# Designing a minibinder against an actinomycete ester cyclase

The target is an ester cyclase from Actinomycetes, or possibly one domain of it.

Target sequence: MTQATELYDKWIRAWNGEMDLIDEIISPDFHFHPTNEESGEDYSGRDGVRKMITSSRTLFTPITFSIEIDPIIQGDLLAARWIGEGQYAGGFPGATAEPGTRVRFSAIDILRFKDGKFIEYWHNADDLTFMSSIGAVSFNG

Its binding site includes a helical stretch from T54 to L59, a glycine-rich loop from A89 to P99, a loop from E38 to E41, and M131. The binder has 81 residues and faces this site mainly with helices 1 and 3.

Starting binder: SLDELHKEANKYSKKYKEAIDKGDPELRLKRLDEWRDFLEQYKKEHPDDDDDVAFIDVLLEYMQKVAYPEVIRELERQRRQ

This is the structural model for those sequences.
Amino acid sequence: MTQATELYDKWIRAWNGEMDLIDEIISPDFHFHPTNEESGEDYSGRDGVRKMITSSRTLFTPITFSIEIDPIIQGDLLAARWIGEGQYAGGFPGATAEPGTRVRFSAIDILRFKDGKFIEYWHNADDLTFMSSIGAVSFNG
Amino acid sequence: SLDELHKEANKYSKKYKEAIDKGDPELRLKRLDEWRDFLEQYKKEHPDDDDDVAFIDVLLEYMQKVAYPEVIRELERQRRQ
């Protein structure tokens, strides 16, 4: 297991609730690159990563993230695919699903590492699958 | 607690969904306002509950970026008819 692979395992452990790992694996200079720059999302630094993780986890009781495809590494970049699986907590605006509805969705991470820490992050999740599974969006429209 | 927030948010979500089903954008707007006011007040009263605040902020952001624009567009559409 490479040093970058060990770093990514800790990244997934942080997403599963081991938030104290963030100081170990995240650079203070960490920068998140949102898919839509107009979104106004600002997840800079260690606090930004904590906010990102907490915001995601609160929608579920529970959620577990697991690595589906082990990291592919080139230079100082890694890419990996994870699966989020759990139960919807209820309360999302416009959703029709009952609390406890099972959800499963995937995402791809691209992370840059430097000096044993992650410093940049690009992320794409299958949000449409998640939102559809809780009835928050419709494919007919 | 987060469990309490999930239960309350689910009640508001159902009322909002009911307004959508009726095709009544003025009622949808009223339900969104009531929900937003509850969330903002809860956050003021429990500012140190990090999980509660994170949940509230996710909902408020979705409301501002998605739900409110949708209902405003529907109100404008009905006025043109």
């Amino acid at each position: 297991m490479t040093q970058a692979t060990e770093l990514y395992d800790k990244w997934i452990r942080a997403w599963n609730g081991e938030m104290d790992l963030i100081d170990e694996i995240i650079s203070p200079d960490f920068h998140f690159h949102p898919t839509n720059e107009e979104s106004g999302e600002d997840y800079s630094g260690r606090d930004g990563v904590r906010k990102m993780i907490t915001s995601s986890r609160t929608l579920f009781t529970p959620i577990t993230f697991s690595i589906e495809i082990d990291p592919i590494i080139q230079g100082d970049l890694l890419a990996a695919r994870w699966i989020g699986e759990g139960q919807y907590a209820g309360g999302f605006p416009g959703a029709t699903a009952e609390p406890g509805t099972r959800v499963r969705f995937s995402a791809i991470d691209i992370l840059r590492f430097k000096d044993g820490k992650f410093i940049e992050y690009w992320h794409n999740a299958d949000d449409l699958t998640f939102m559809s599974s809780i009835g928050a969006v419709s494919f007919n429209g | 607690s987060l469990d309490e927030l999930h239960k309350e948010a689910n009640k508001y979500s159902k009322k909002y969904k009911e307004a959508i089903d009726k095709g009544d954008p003025e009622l949808r707007l009223k339900r969104l306002d009531e929900w937003r006011d509850f969330l903002e007040q809860y956050k003021k009263e429990h500012p140190d509950d990090d999980d509660d605040v994170a949940f509230i902020d996710v909902l408020l952001e979705y409301m501002q970026k998605v739900a409110y624009p949708e209902v405003i567009r529907e109100l404008e559409r009905q006025r043109r008819q």

All structures and outcomes here come from computation, and none has been checked by experiment. Each round mutates the baseline, meaning the best design so far, and is compared with it.

## Round 1: K17S

Problem: Binder K17, in helix 1, rests against target T96. What does serine do here?

Solution: Predicted affinity rises, and K17S enters the baseline. S17 hydrogen-bonds to the backbone of target A95. A short hydroxyl side chain probably suits this loop better than a long, mobile lysine.

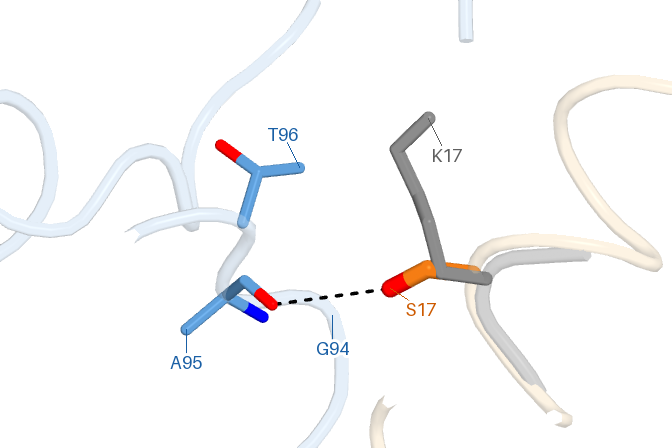
K17S beside target G94, A95 and T96, with the old side chain gray, the new one orange and target residues blue. The close-ups each come from a single predicted structure, whose polar contacts are dashed; the text counts only contacts that most of the models share.

## Round 2: F55I

Problem: Binder F55, in helix 3, packs against target T58 and L59. How does isoleucine compare?

Solution: The modelled interface deteriorates sharply, and the binder has no reliable placement. Isoleucine is hydrophobic too, but may lack the ring's reach and flat surface.

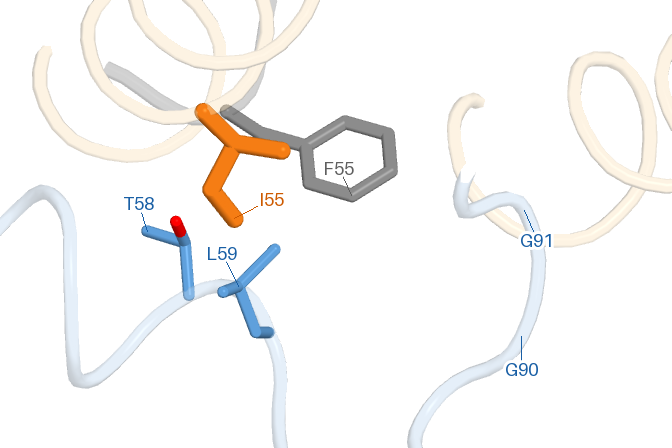
F55I, overlaid on the earlier pose, with target T58, L59, G90 and G91.

## Round 3: H6W

Problem: Binder H6, in helix 1, hydrogen-bonds to the backbone of target T58 and touches A89. What follows from tryptophan?

Solution: Predicted affinity is about unchanged, so H6 stays. The binder adopts a different pose, with W6 bonding to the backbone of target H33 and contacting T35, W122, H123 and N124. The tie therefore does not show that tryptophan fits the original site.

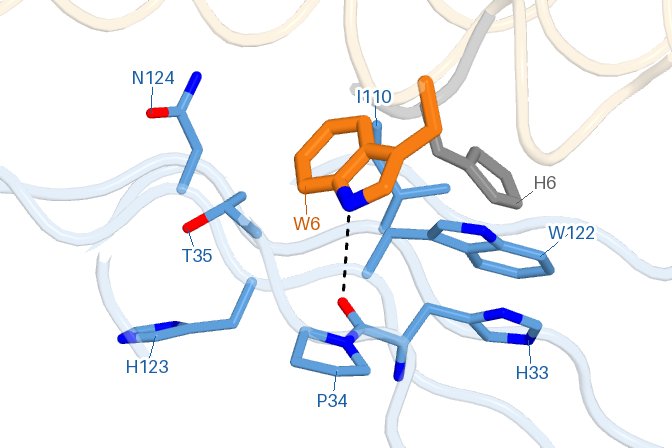
H6W with target H33, T35 and W122 to N124, the old binder overlaid on the new pose.

## Round 4: V58T

Problem: Binder V58, in helix 3, lies against target S55 and L59. How does the similarly shaped threonine fare?

Solution: It comes out behind in the prediction. The threonine touches target S55 and T58 but leaves L59, and binder A9, A54 and F55 each lose a contact. New polar interactions from binder N10, E61 and K65 apparently fail to compensate, suggesting that this position prefers a nonpolar group.

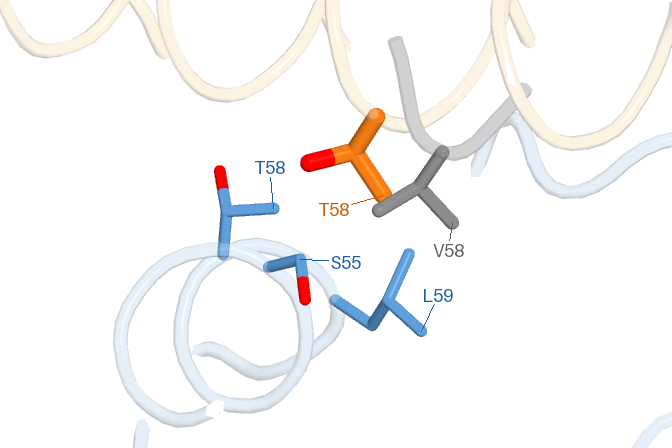
V58T with target S55, T58 and L59.

## Round 5: L59K

Problem: Binder L59, in helix 3, packs against target P93. What happens with lysine?

Solution: The variant is far less likely to bind, by the model, and finds no convincing pose. Burying a charge beside proline is probably costly.

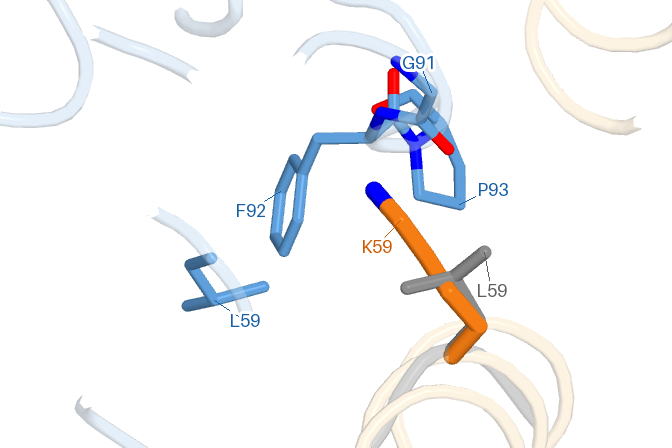
L59K, overlaid on the earlier pose, with target L59 and G91 to P93.

## Round 6: A9F, A54D and Y62D

Problem: Binder A9, in helix 1, touches target G91. In helix 3, A54 touches target T54, and Y62 meets F92, P93 and M131. What do a phenylalanine and two aspartates do?

Solution: Predicted affinity falls steeply, leaving the pose uncertain. Crowding at position 9 or charge against nonpolar surface could be responsible, but no single mutation can be blamed.

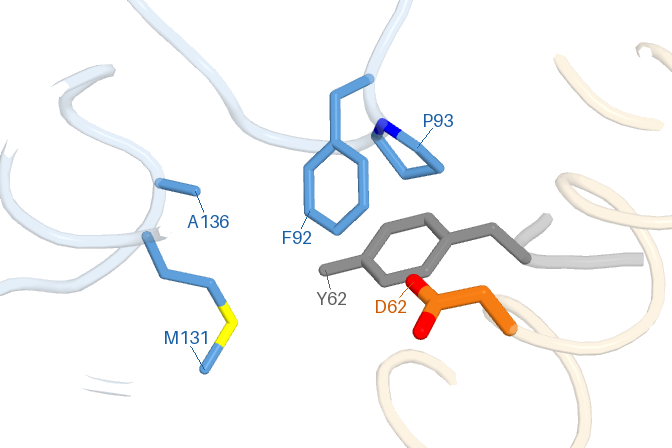
Y62D with target F92, P93, M131 and A136.

## Round 7: F55S

Problem: Binder F55 covers target T58 and L59. What is the effect of serine?

Solution: F55S is predicted to impair binding severely, with no dependable pose. Taken with isoleucine, it suggests that this position needs a large ring.

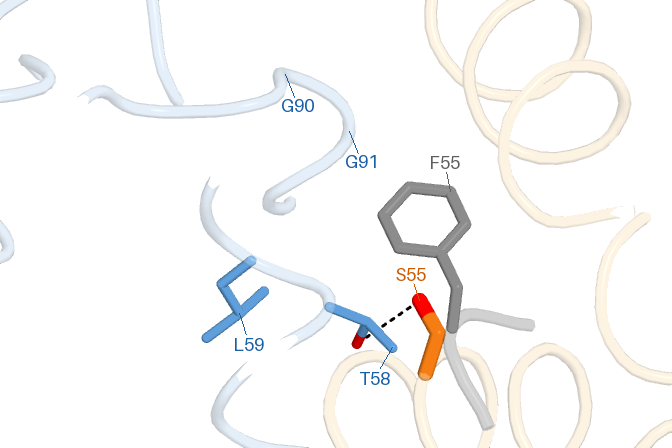
F55S with target T58, L59, G90 and G91.

## Round 8: H6R

Problem: Binder H6 sits between target A89 and the T58 backbone. How does arginine fare?

Solution: It comes out far behind in the prediction, and the model cannot settle on a placement. Neither arginine nor tryptophan clearly keeps the original pose, so histidine's compact shape may matter.

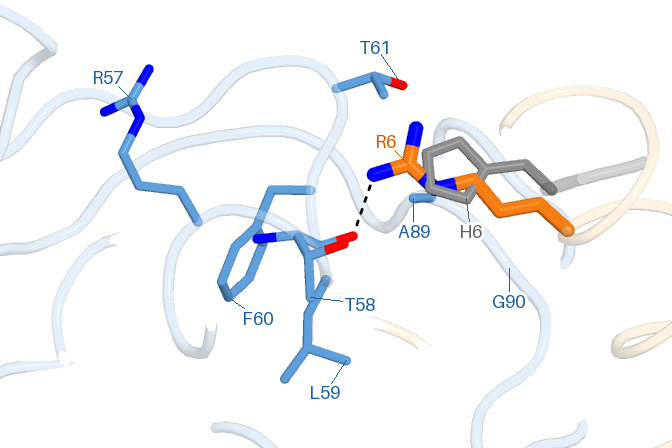
H6R with target R57 to T61, A89 and G90.

## Round 9: L2D

Problem: Binder L2, near the start of helix 1, touches target T58. What does aspartate change?

Solution: Predicted affinity drops sharply. D2 makes no lasting target contact. Binder A9 loses target G91 and binder F55 loses target L59, although binder N10 gains a bond to the G91 backbone. Removing this nonpolar contact may loosen the neighbouring packing.

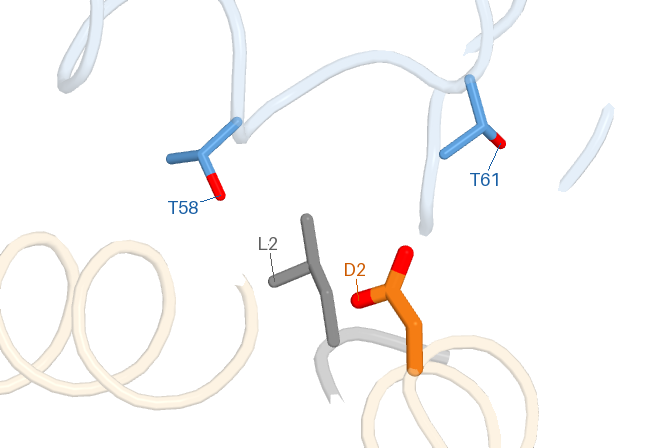
L2D with target T58 and T61.

## Round 10: H6K, F55Y and Y62E

Problem: Binder H6 contacts target T58 and A89, F55 contacts T58 and L59, and Y62 contacts F92, P93 and M131. How do lysine, tyrosine and glutamate fare together?

Solution: The modelled interface deteriorates greatly, and no trustworthy pose emerges. The lysine recalls H6R, and the glutamate faces a nonpolar patch, but their effects cannot be separated from each other or from the tyrosine's.

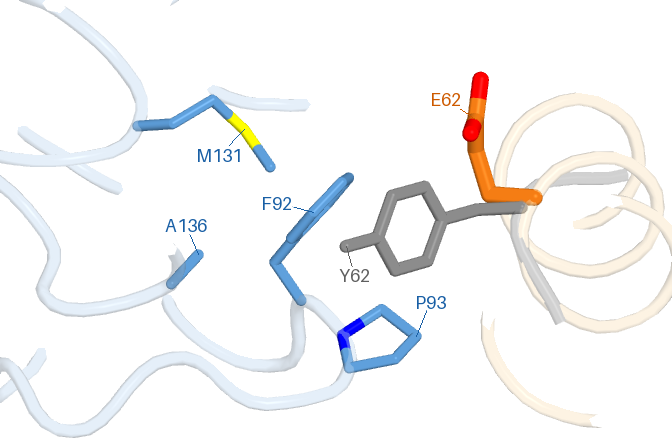
Y62E, overlaid on the earlier pose, with target F92, P93, M131 and A136.

## Round 11: S13N

Problem: Binder S13, in helix 1, touches target G91 and hydrogen-bonds to the F92 backbone. What does asparagine do?

Solution: Predicted affinity rises greatly, and S13N joins the baseline. N13 bonds to the backbones of target F92, G94 and A95 and packs against P93, while binder S17 loses its bond to A95. The amide both donates and accepts hydrogen bonds and reaches farther than serine, which likely lets it bridge the loop's exposed backbone.

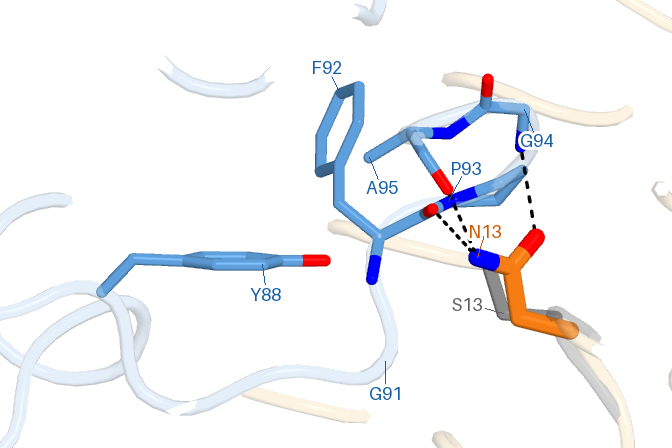
S13N with target Y88 and G91 to A95.

## Round 12: W35F, F55Y and E61R

Problem: Binder W35, in helix 2, touches target G91 and P93. F55 covers target T58 and L59, and E61, in helix 3, lies near the like-charged target E41. What do phenylalanine, tyrosine and arginine do together?

Solution: The combination is predicted to improve binding, and all three mutations are carried forward. F35 keeps only the P93 contact. Y55 preserves the ring's packing and adds a hydrogen bond to the target G90 backbone. R61 forms a salt bridge with target E41 and bonds to the S39 backbone.

Elsewhere, binder L2 and D51 pick up contacts with target T58, and S17 regains its bond, while A9 and K65 lose contacts. Turning repulsion into attraction and adding a hydroxyl are both plausible gains, but neither is tested alone.

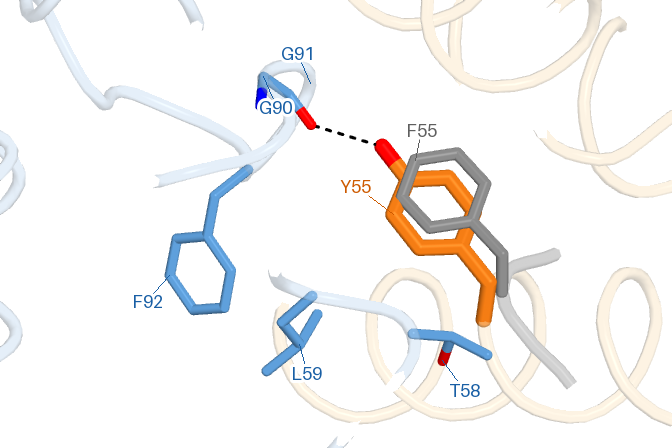
F55Y with target T58, L59 and G90 to F92.

## Round 13: N10P

Problem: Binder N10, in helix 1, touches target P99. What follows from proline?

Solution: Predicted affinity holds steady, and N10 is retained. P10 contacts target G90, G91 and P99, and binder H6 and L59 gain contacts, but binder K14 loses its salt bridge to target E98. That loss, or proline's strain on the helix, may offset the added packing.

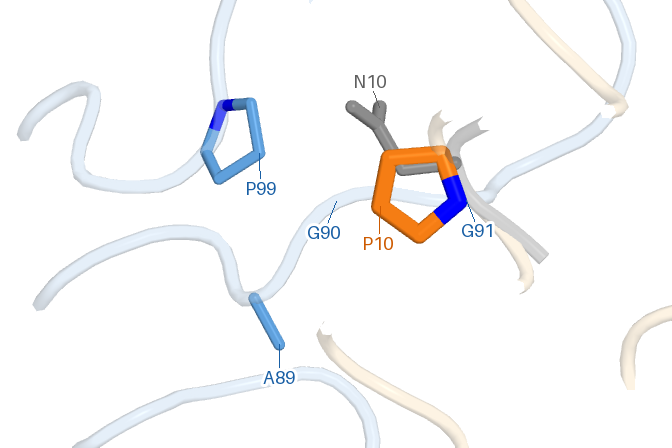
N10P with target A89 to G91 and P99.

## Round 14: Y62W

Problem: Binder Y62 packs against target F92, P93 and M131. How does tryptophan compare?

Solution: The two come out level in the prediction, so Y62 stays. W62 keeps those contacts and bonds to the target P93 backbone, while binder L59 reaches target F92. Either ring seems adequate, and the contacts do not explain why the additions bring no gain.

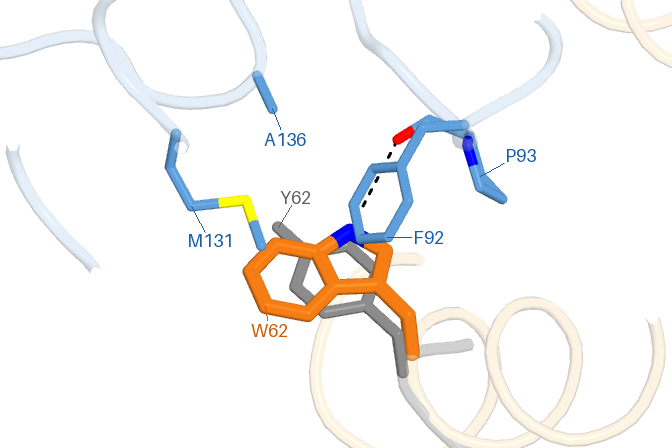
Y62W with target F92, P93, M131 and A136.

## Round 15: D51E

Problem: Binder D51, in helix 3, touches target T58. What does the longer glutamate do?

Solution: The modelled interface is about as good as before, and the baseline stands. E51 makes the same contact, so the extra length seems unimportant.

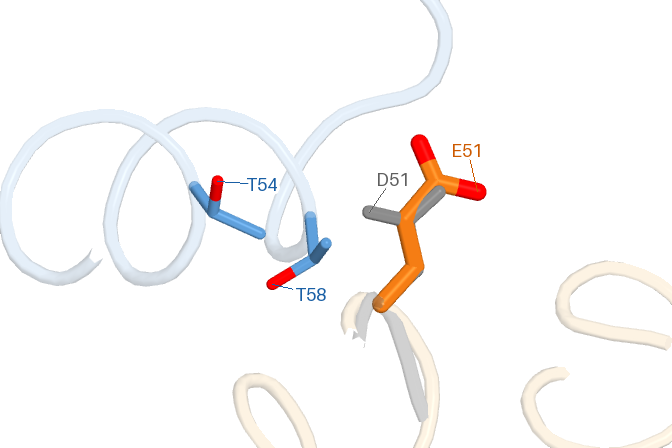
D51E with target T54 and T58.

## Round 16: D51Q

Problem: Binder D51 carries a negative charge beside target T58. What happens with neutral glutamine?

Solution: Predicted affinity barely moves, and D51 remains. Q51 still touches target T58, though binder R61 loses its bond to the target S39 backbone. Charge at position 51 appears dispensable.

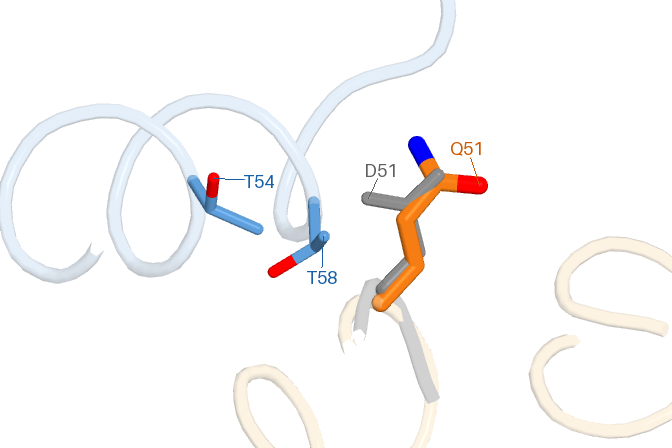
D51Q with target T54 and T58.

## The final design

The best design is the baseline from round 12, carrying S13N, K17S, W35F, F55Y and E61R. Its interface is modelled with confidence, and its predicted affinity is far above that of the start.

Final binder: SLDELHKEANKYNKKYSEAIDKGDPELRLKRLDEFRDFLEQYKKEHPDDDDDVAYIDVLLRYMQKVAYPEVIRELERQRRQ

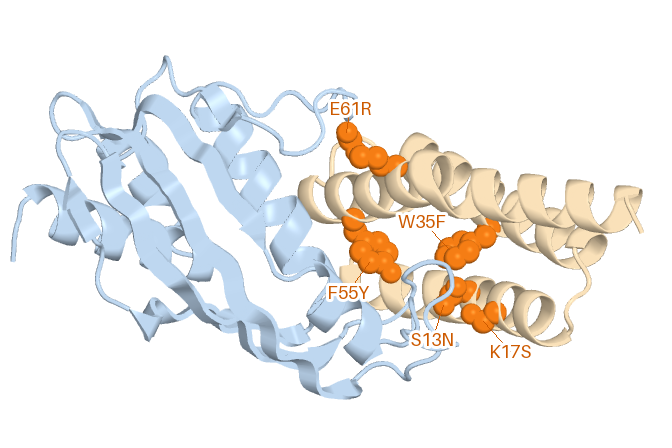
The final complex, with the target pale blue, the binder pale orange and the side chains that differ from the start as orange spheres.

## What this target wants

The predictions favor small polar side chains along the backbone of the target's glycine-rich loop, especially asparagine at binder position 13, with serine at 17. Around target P93 they favor nonpolar packing, supplied by binder Y16, F35, L59, M63 and a tyrosine or tryptophan at 62.

Against the target's T54 to L59 helix, the preferred binder residues are an aromatic at 55, valine at 58, leucine at 2 and histidine at 6. Arginine at 61 complements target E41, though its support comes from a combined change. Binder positions 10 and 51 tolerate the substitutions tried.

The predictions argue against removing the ring at binder position 55, making 58 polar, or placing aspartate at 2, arginine at 6 or lysine at 59. Acids at 62 are also suspect, although they are tested only alongside other mutations.